# Designing a minibinder for ribosome-binding factor A

The target is ribosome-binding factor A from Bacteroidota: MDATRQNKIDRLIQKVLGEIFQLKSRSLFDGAMITVTRVNVTKDLSLARVYLSLFATKDQQALIVKIKASSKEIKRELAAKVKNQLRLMPELEYFLDDSLDYIENIDKLLKQ

The starting design is a 90-residue minibinder: NAQEFFDKARSIRKELKPAQYLQFIGALIETAIALVLPESAIDDIEEIIDDIIDEIDDEDEREYYEMNKKYPLDFLAEGLKKKKAALAAQ

Here is the predicted structure of the unmutated complex.
């Protein structure tokens, strides 16, 4: 799979997962604001790495664990929404965004 | 005060890379709620989000940011309302 097609799949998954997390915020994720900041799908489409920023939560690690525990339901909804655009559904793996420390510093500066 | 918050927010935005815009929007909303800014701040935050969206050239990416405009602003409005109601009950 070439890089242009990978980028289109990355953006499709990012968009639809963002919508799913918005809809599930109150029911599954305690009203937290969950933003999908990046998606990287593998060239063979076997795996999509999903990076999340989590806001309005007391414990980001506990929330990421809850998101991972809901992965089967989230993947099922994703598959249903993109069935006409993506023939194969990758496995989903969730990470906290790598630049979180930088953003946390910005958050503290805004509060000063 | 709200003016100092927005001066800082606009200054920080100018130094951000595109990959950081979504996280910055989230941090902006969370901090505005924590500081219990006046509801008039919602218009100022929307302006900052609009400025970010204007910098995005890719149409599919812009559409995702447009989606990430309404939800954070609704989240902010509800958060401020809840914080002010809680303070009034004390």
């Amino acid at each position: 799979m070439d890089a242009t097609r990978q980028n289109k799949i990355d953006r499709l998954i990012q968009k639809v997962l963002g919508e799913i997390f918005q809809l599930k915020s109150r029911s599954l994720f305690d009203g937290a604001m969950i933003t999908v900041t990046r998606v990287n799908v593998t060239k063979d489409l076997s795996l999509a790495r999903v990076y999340l920023s989590l806001f309005a939560t007391k414990d980001q690690q506990a929330l990421i664990v809850k998101i991972k525990a809901s992965s089967k339901e989230i993947k099922r909804e994703l598959a249903a929404k993109v069935k006409n655009q993506l023939r194969l559904m990758p496995e989903l793996e969730y990470f906290l965004d790598d630049s979180l420390d930088y953003i946390e510093n910005i958050d503290k500066l805004l509060k000063q | 005060n709200a003016q100092e918050f927005f001066d800082k927010a606009r200054s920080i935005r100018k130094e951000l890379k595109p990959a950081q815009y979504l996280q910055f929007i989230g941090a902006l909303i969370e901090t505005a709620i924590a500081l219990v800014l006046p509801e008039s701040a919602i218009d100022d935050i929307e302006e900052i989000i609009d400025d970010i969206i204007d910098e995005i050239d890719d149409e599919d990416e812009r559409e995702y940011y447009e989606m990430n405009k309404k939800y954070p602003l609704d989240f902010l409005a509800e958060g401020l309302k809840k914080k002010k109601a809680a303070l009034a009950a004390q």

Every structure and binding outcome here is a computational estimate, and none has been measured.

1. Is Y71->N with F75->L an upgrade? In the starting design, our first template, both rings sit on binder helix 4 against the target's M33, with Y71 also touching target Q22 and F75 target A56. No, the prediction is a large downgrade. The design finds no reliable bound position, perhaps because the smaller side chains cover M33 poorly.

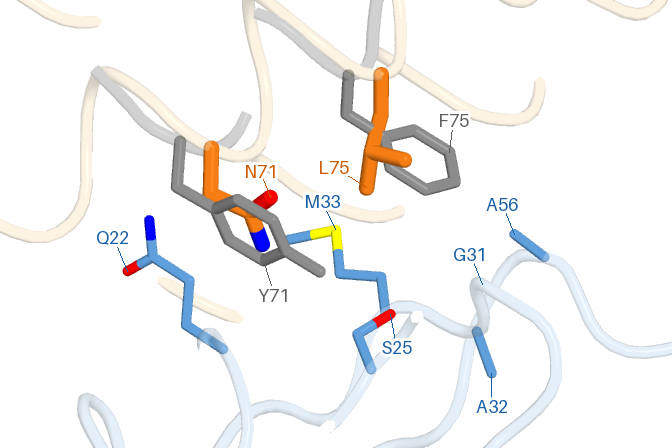
Y71->N and F75->L, with old side chains gray, new ones orange, and target residues, including Q22, M33 and A56, blue. Dashes in these pictures mark polar contacts in a single prediction; the text counts only contacts that most of the models share.

2. How do G26->V, Y64->L and Y71->T rate? On binder helix 2, G26 grazes target M33 and F55. On helix 4, Y64 lies against target Q14 and K15 and hydrogen-bonds to the V36 backbone, while Y71 meets target Q22 and M33. Very harmful, the prediction says. No convincing complex forms, so added bulk at 26 cannot be separated from the loss of two rings.

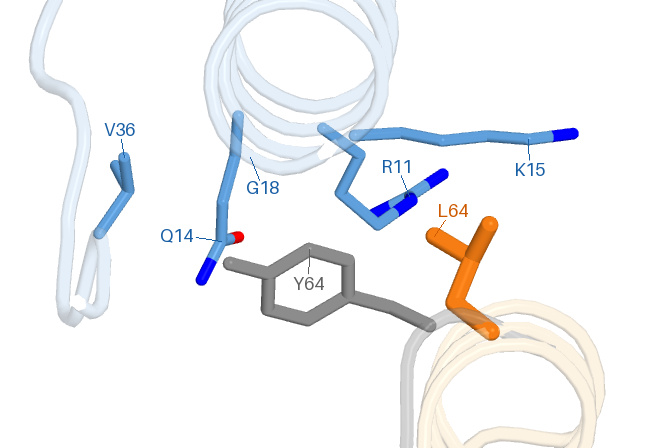
Y64->L, overlaid on the template's pose, near target Q14, K15 and V36.

3. Do D60->W and Y64->Q leave affinity intact? Binder D60, on helix 4, only brushes target R11, while Y64 engages target Q14, K15 and V36. No, predicted affinity drops. The tryptophan rests against R11, but the glutamine hardly reaches K15. The new contact apparently fails to repay the lost ones, though removing an acid near an arginine could also hurt.

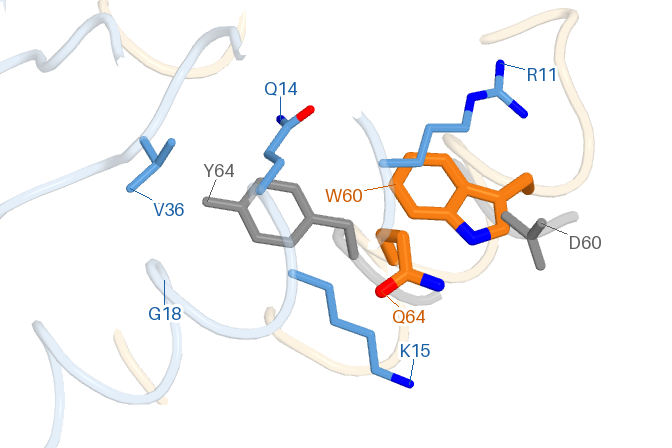
Y64->Q and D60->W beside target R11, Q14, K15 and V36.

4. Is there a binding penalty from I12->V and Y71->L? I12, on binder helix 1, nestles against target I106 and L110, and Y71 spans target Q22 and M33. Yes, a penalty is predicted. The valine touches target L109 instead, and the leucine keeps only Q22. Both replacements shrink a side chain, so thinner hydrophobic packing at either site could be responsible.

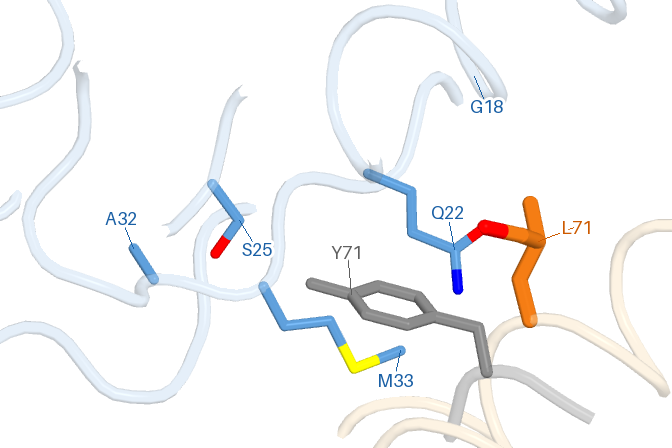
Y71->L near target Q22, A32 and M33.

5. Would Q23->N and M67->F make the binder better? Q23, on binder helix 2, touches target D97 and hydrogen-bonds to S99, while M67, on helix 4, lies over target G18 and E19. Probably, yes: predicted binding improves, and this becomes the template. The asparagine hydrogen-bonds to target S53, D97 and S99 and touches L100, suggesting that a shorter amide fits this polar cluster better. The phenylalanine covers the same helix surface as before, where glycine leaves room for a ring, and adds target Q22. Either replacement could supply the gain.

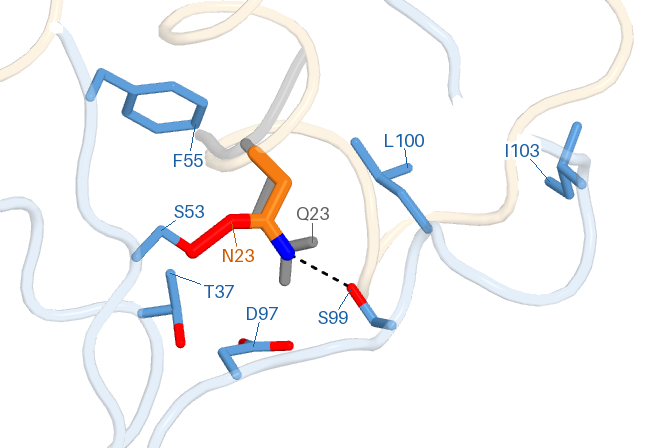
Q23->N among target S53, D97, S99 and L100.

6. Are E4->K, K8->I and L22->Y an upgrade? On binder helix 1, E4 has no lasting contact, and K8 touches the target's last residue, Q112, and bonds to its backbone. L22, on helix 2, rests on target T35 and T37. Yes, a predicted upgrade, and all three enter the template. Binder K4 takes over the Q112 bond, I8 meets target L109, L110 and Q112, and Y22 stays on both threonines. Binder A19 and N23 gain hydrogen bonds, though salt bridges to target R11 and K15 disappear. A positive charge may suit the target's chain end, but no replacement is tested alone.

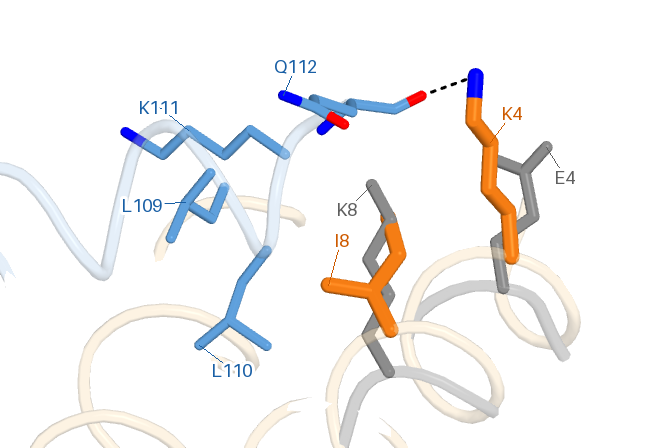
K8->I and E4->K beside target L109, L110 and Q112.

7. How should we rate G26->F, E30->A and D60->E? Binder G26 skims target M33 and F55. E30, also on helix 2, leans on F55 and bonds to the target's A56 backbone, and D60 now forms a salt bridge with target R11. Most likely very harmful to binding. The model cannot place the binder with confidence. Crowding at 26 and the lost A56 bond are both plausible causes.

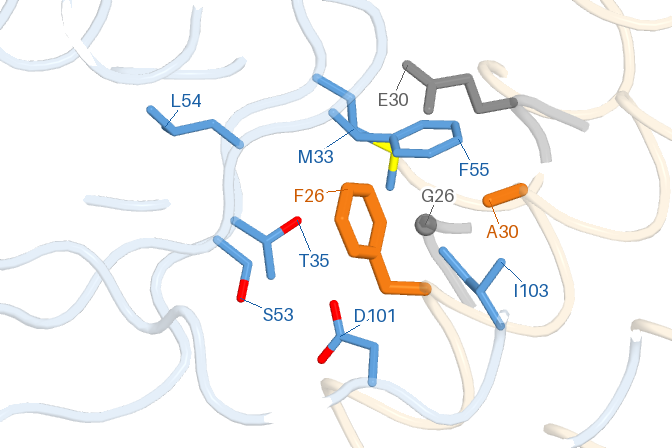
G26->F and E30->A near target M33, S53 and F55.

8. Does affinity survive E30->W and Y71->I? Binder E30 holds target F55 and A56. In this template, Y71 hydrogen-bonds to the backbone of target A32 and I34 as well as touching Q22 and M33. No, computed affinity falls sharply. The tryptophan merely touches A56, and the isoleucine contacts target G18 and Q22. Neither keeps the bonds to the target's backbone, which suggests that hydrophobic bulk cannot stand in for well-placed polar groups here.

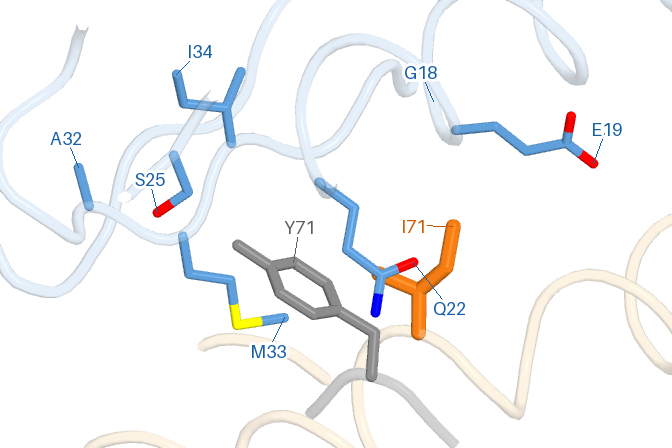
Y71->I among target G18, Q22, A32, M33 and I34.

9. Any penalty from I8->K, V36->A and Y64->N? Binder I8 touches target L109, L110 and Q112, and the binder's own V36 is a loop residue with no stable contact. Y64 engages target Q14, K15 and V36. Yes, modelled binding pays a penalty. The lysine keeps only L110, the asparagine is left with glancing contacts, and binder N68 loses a hydrogen bond to target Q22. The cost could lie in these losses or in a change within the binder's loop.

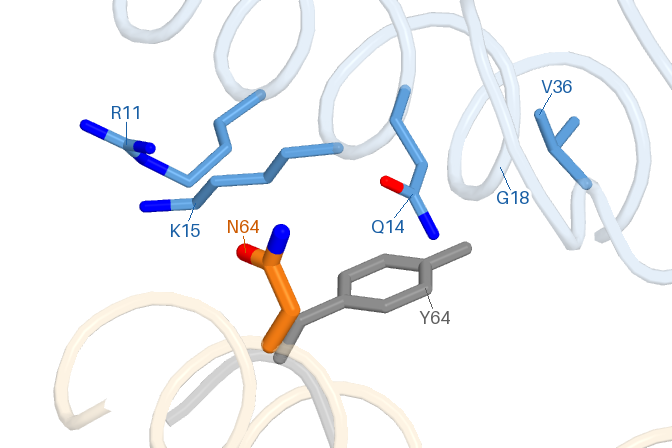
Y64->N beside target R11, Q14 and K15.

10. Would K4->F and E15->N improve the binder? Both sit on its helix 1, where K4 bonds to the backbone of target Q112 and E15 has no regular partner on the target. Probably not; the prediction looks worse. The phenylalanine still touches Q112, but its ring cannot donate that hydrogen bond, and binder I12 loses target L110. A looser hold on the target's tail is a reasonable explanation, although E15->N may contribute.

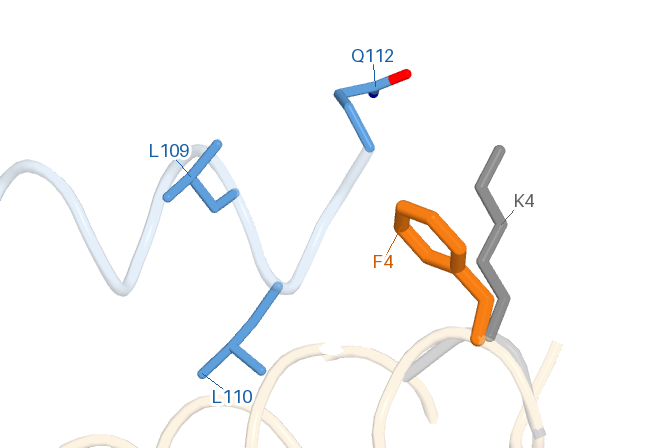
K4->F near target L109, L110 and Q112.

11. Do N23->Y, Y64->E and Y71->L add up to an upgrade? Binder N23 bonds to target S53, D97 and S99, while the two tyrosines bond to the target's backbone at V36, A32 and I34. No, a steep downgrade is predicted, with no dependable binding arrangement. Tyrosine may be too large for the polar site, and the other replacements remove two rings and their hydroxyls.

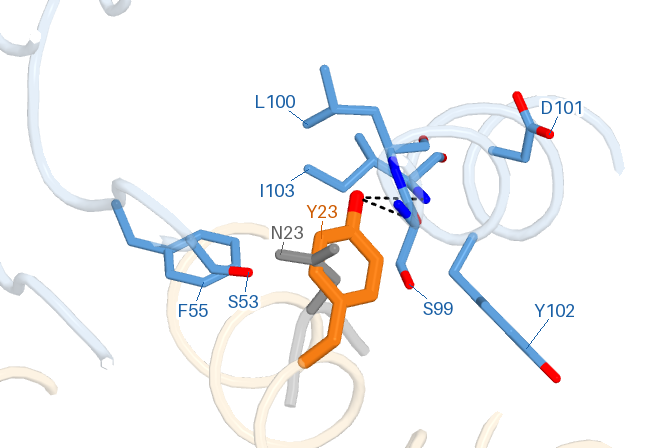
N23->Y among target S53, F55, S99 and L100.

12. How do I8->F and G26->F rate for binding? Binder I8 sits against target L109, L110 and Q112, and G26 lies just within reach of target M33 and F55. Severely harmful, most likely. The calculation settles on no trustworthy complex. This design shares F26 with design 7, hinting that a ring here keeps helix 2 from seating, though the ring at 8 could add trouble.

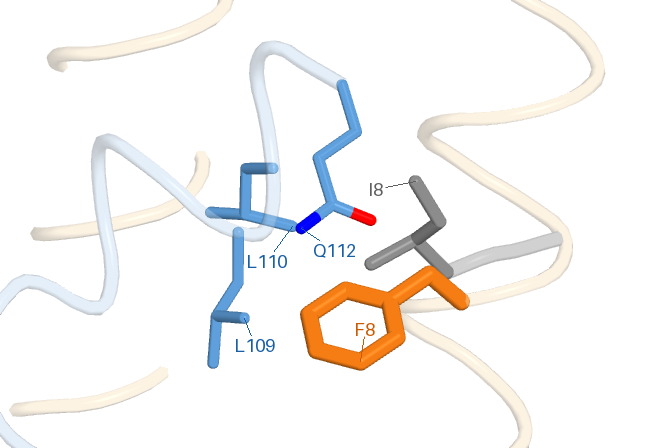
I8->F, overlaid on the template's pose, beside target L109, L110 and Q112.

13. Do I8->K and P72->H leave affinity where it is? Binder I8 contacts target L109, L110 and Q112, and P72, within helix 4, touches target M33. No, predicted affinity actually rises a great deal, making this the new template. The restored lysine only brushes its three neighbours, so close packing at 8 looks dispensable. The histidine keeps M33 and adds a hydrogen bond to target T35, while binder Y64 and F67 gain packing. Removing a proline may also let helix 4 sit more regularly. That makes H72 the likelier source of the gain, without isolating it.

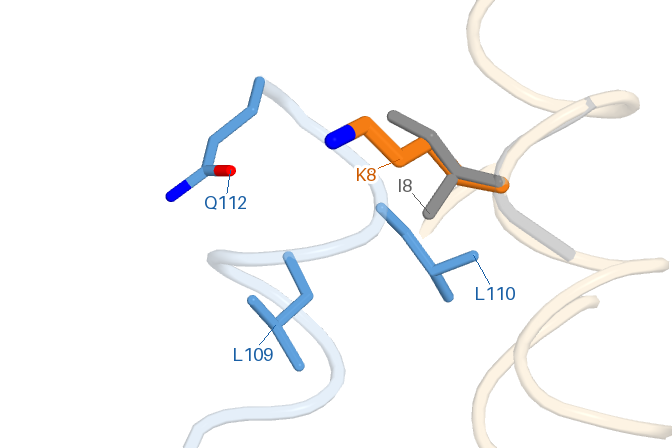
I8->K beside target L109, L110 and Q112.

14. Do Q20->N, Y64->E and Y71->L carry a penalty? Q20, on binder helix 2, hydrogen-bonds to target S99 and Y102 and touches L100. Y64 lies on target Q14, K15 and V36, and Y71 on Q22 and M33, each with backbone bonds. Yes, a heavy predicted penalty. The asparagine keeps only a contact with Y102, and the leucine meets target G18 and Q22. The glutamate pairs with target R11 and bonds to Q14, but these gains apparently cannot offset the backbone bonds lost at all three sites.

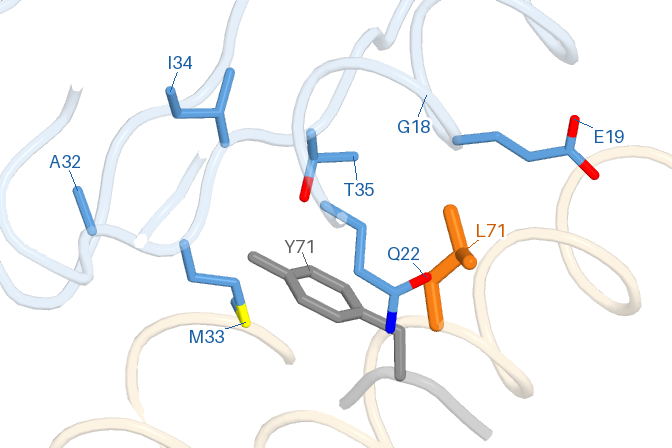
Y71->L among target G18, Q22, A32, M33 and I34.

15. Would A2->E and Y64->N make a better binder? A2, on binder helix 1, makes no persistent contact, whereas Y64 touches target Q14, K15 and V36 and bonds to the V36 backbone. Probably not; predicted binding looks about unchanged, and the template stays. The asparagine touches only Q14, and the contacts do not explain why this costs so little. It does caution against blaming position 64 alone for earlier losses.

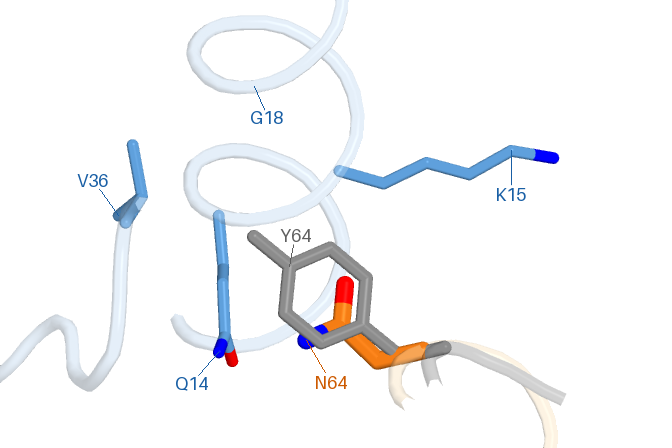
Y64->N near target Q14, K15 and V36.

16. Is G26->Y with Y64->E an upgrade? Binder G26 scarcely meets target M33 and F55, and Y64 rests on target Q14, K15 and V36. No, the model gives a major downgrade. The new tyrosine touches M33 and F55 and bonds to target S53, while the glutamate meets target Q14 and T37. However, binder A19 and Q20 lose their hydrogen bonds to target S99, and A19 bonds to target D101 instead. The ring may win its contacts by pushing helix 2 out of place.

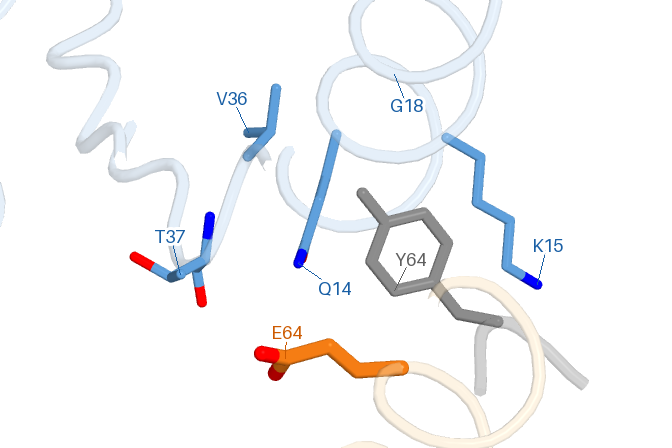
Y64->E near target Q14, V36 and T37.

The best design overall is design 13, predicted to bind far better than the start. It carries E4->K, L22->Y, Q23->N, M67->F and P72->H, with position 8 back to lysine.

Its sequence is: NAQKFFDKARSIRKELKPAQYYNFIGALIETAIALVLPESAIDDIEEIIDDIIDEIDDEDEREYYEFNKKYHLDFLAEGLKKKKAALAAQ

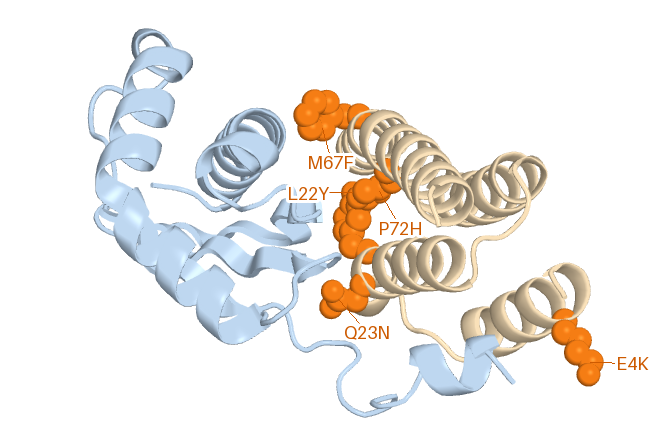
The final complex, with the target pale blue, the binder pale orange and side chains that differ from the start as orange spheres.

So what does this target want from a binder? On helix 2, the predictions favor a close fit with precise polar contacts: a short amide at 23 for target S53, D97 and S99, glutamine at 20 for S99 and Y102, and glutamate at 30 for the A56 backbone. Binder Y22 covers target T35 and T37, and position 26 is best left as glycine.

On helix 4, they favor rings: F67 over target G18 and Q22, and Y71, H72 and F75 around target M33, with Y71 and H72 also supplying hydrogen bonds. Position 64 looks more forgiving, since asparagine is tolerated in the best template. The target's last helix takes hydrophobic side chains, with binder F5, I12, F24 and L28 covering I106 and L110, while lysine at 4 appears to suit the chain end.

The predictions argue against enlarging binder G26 or replacing Y71 or E30. Every design that does so fares worse, though always alongside other replacements. They also discourage giving up hydrogen bonds to the target's backbone around A32, I34, A56 and S99 in exchange for new contacts elsewhere.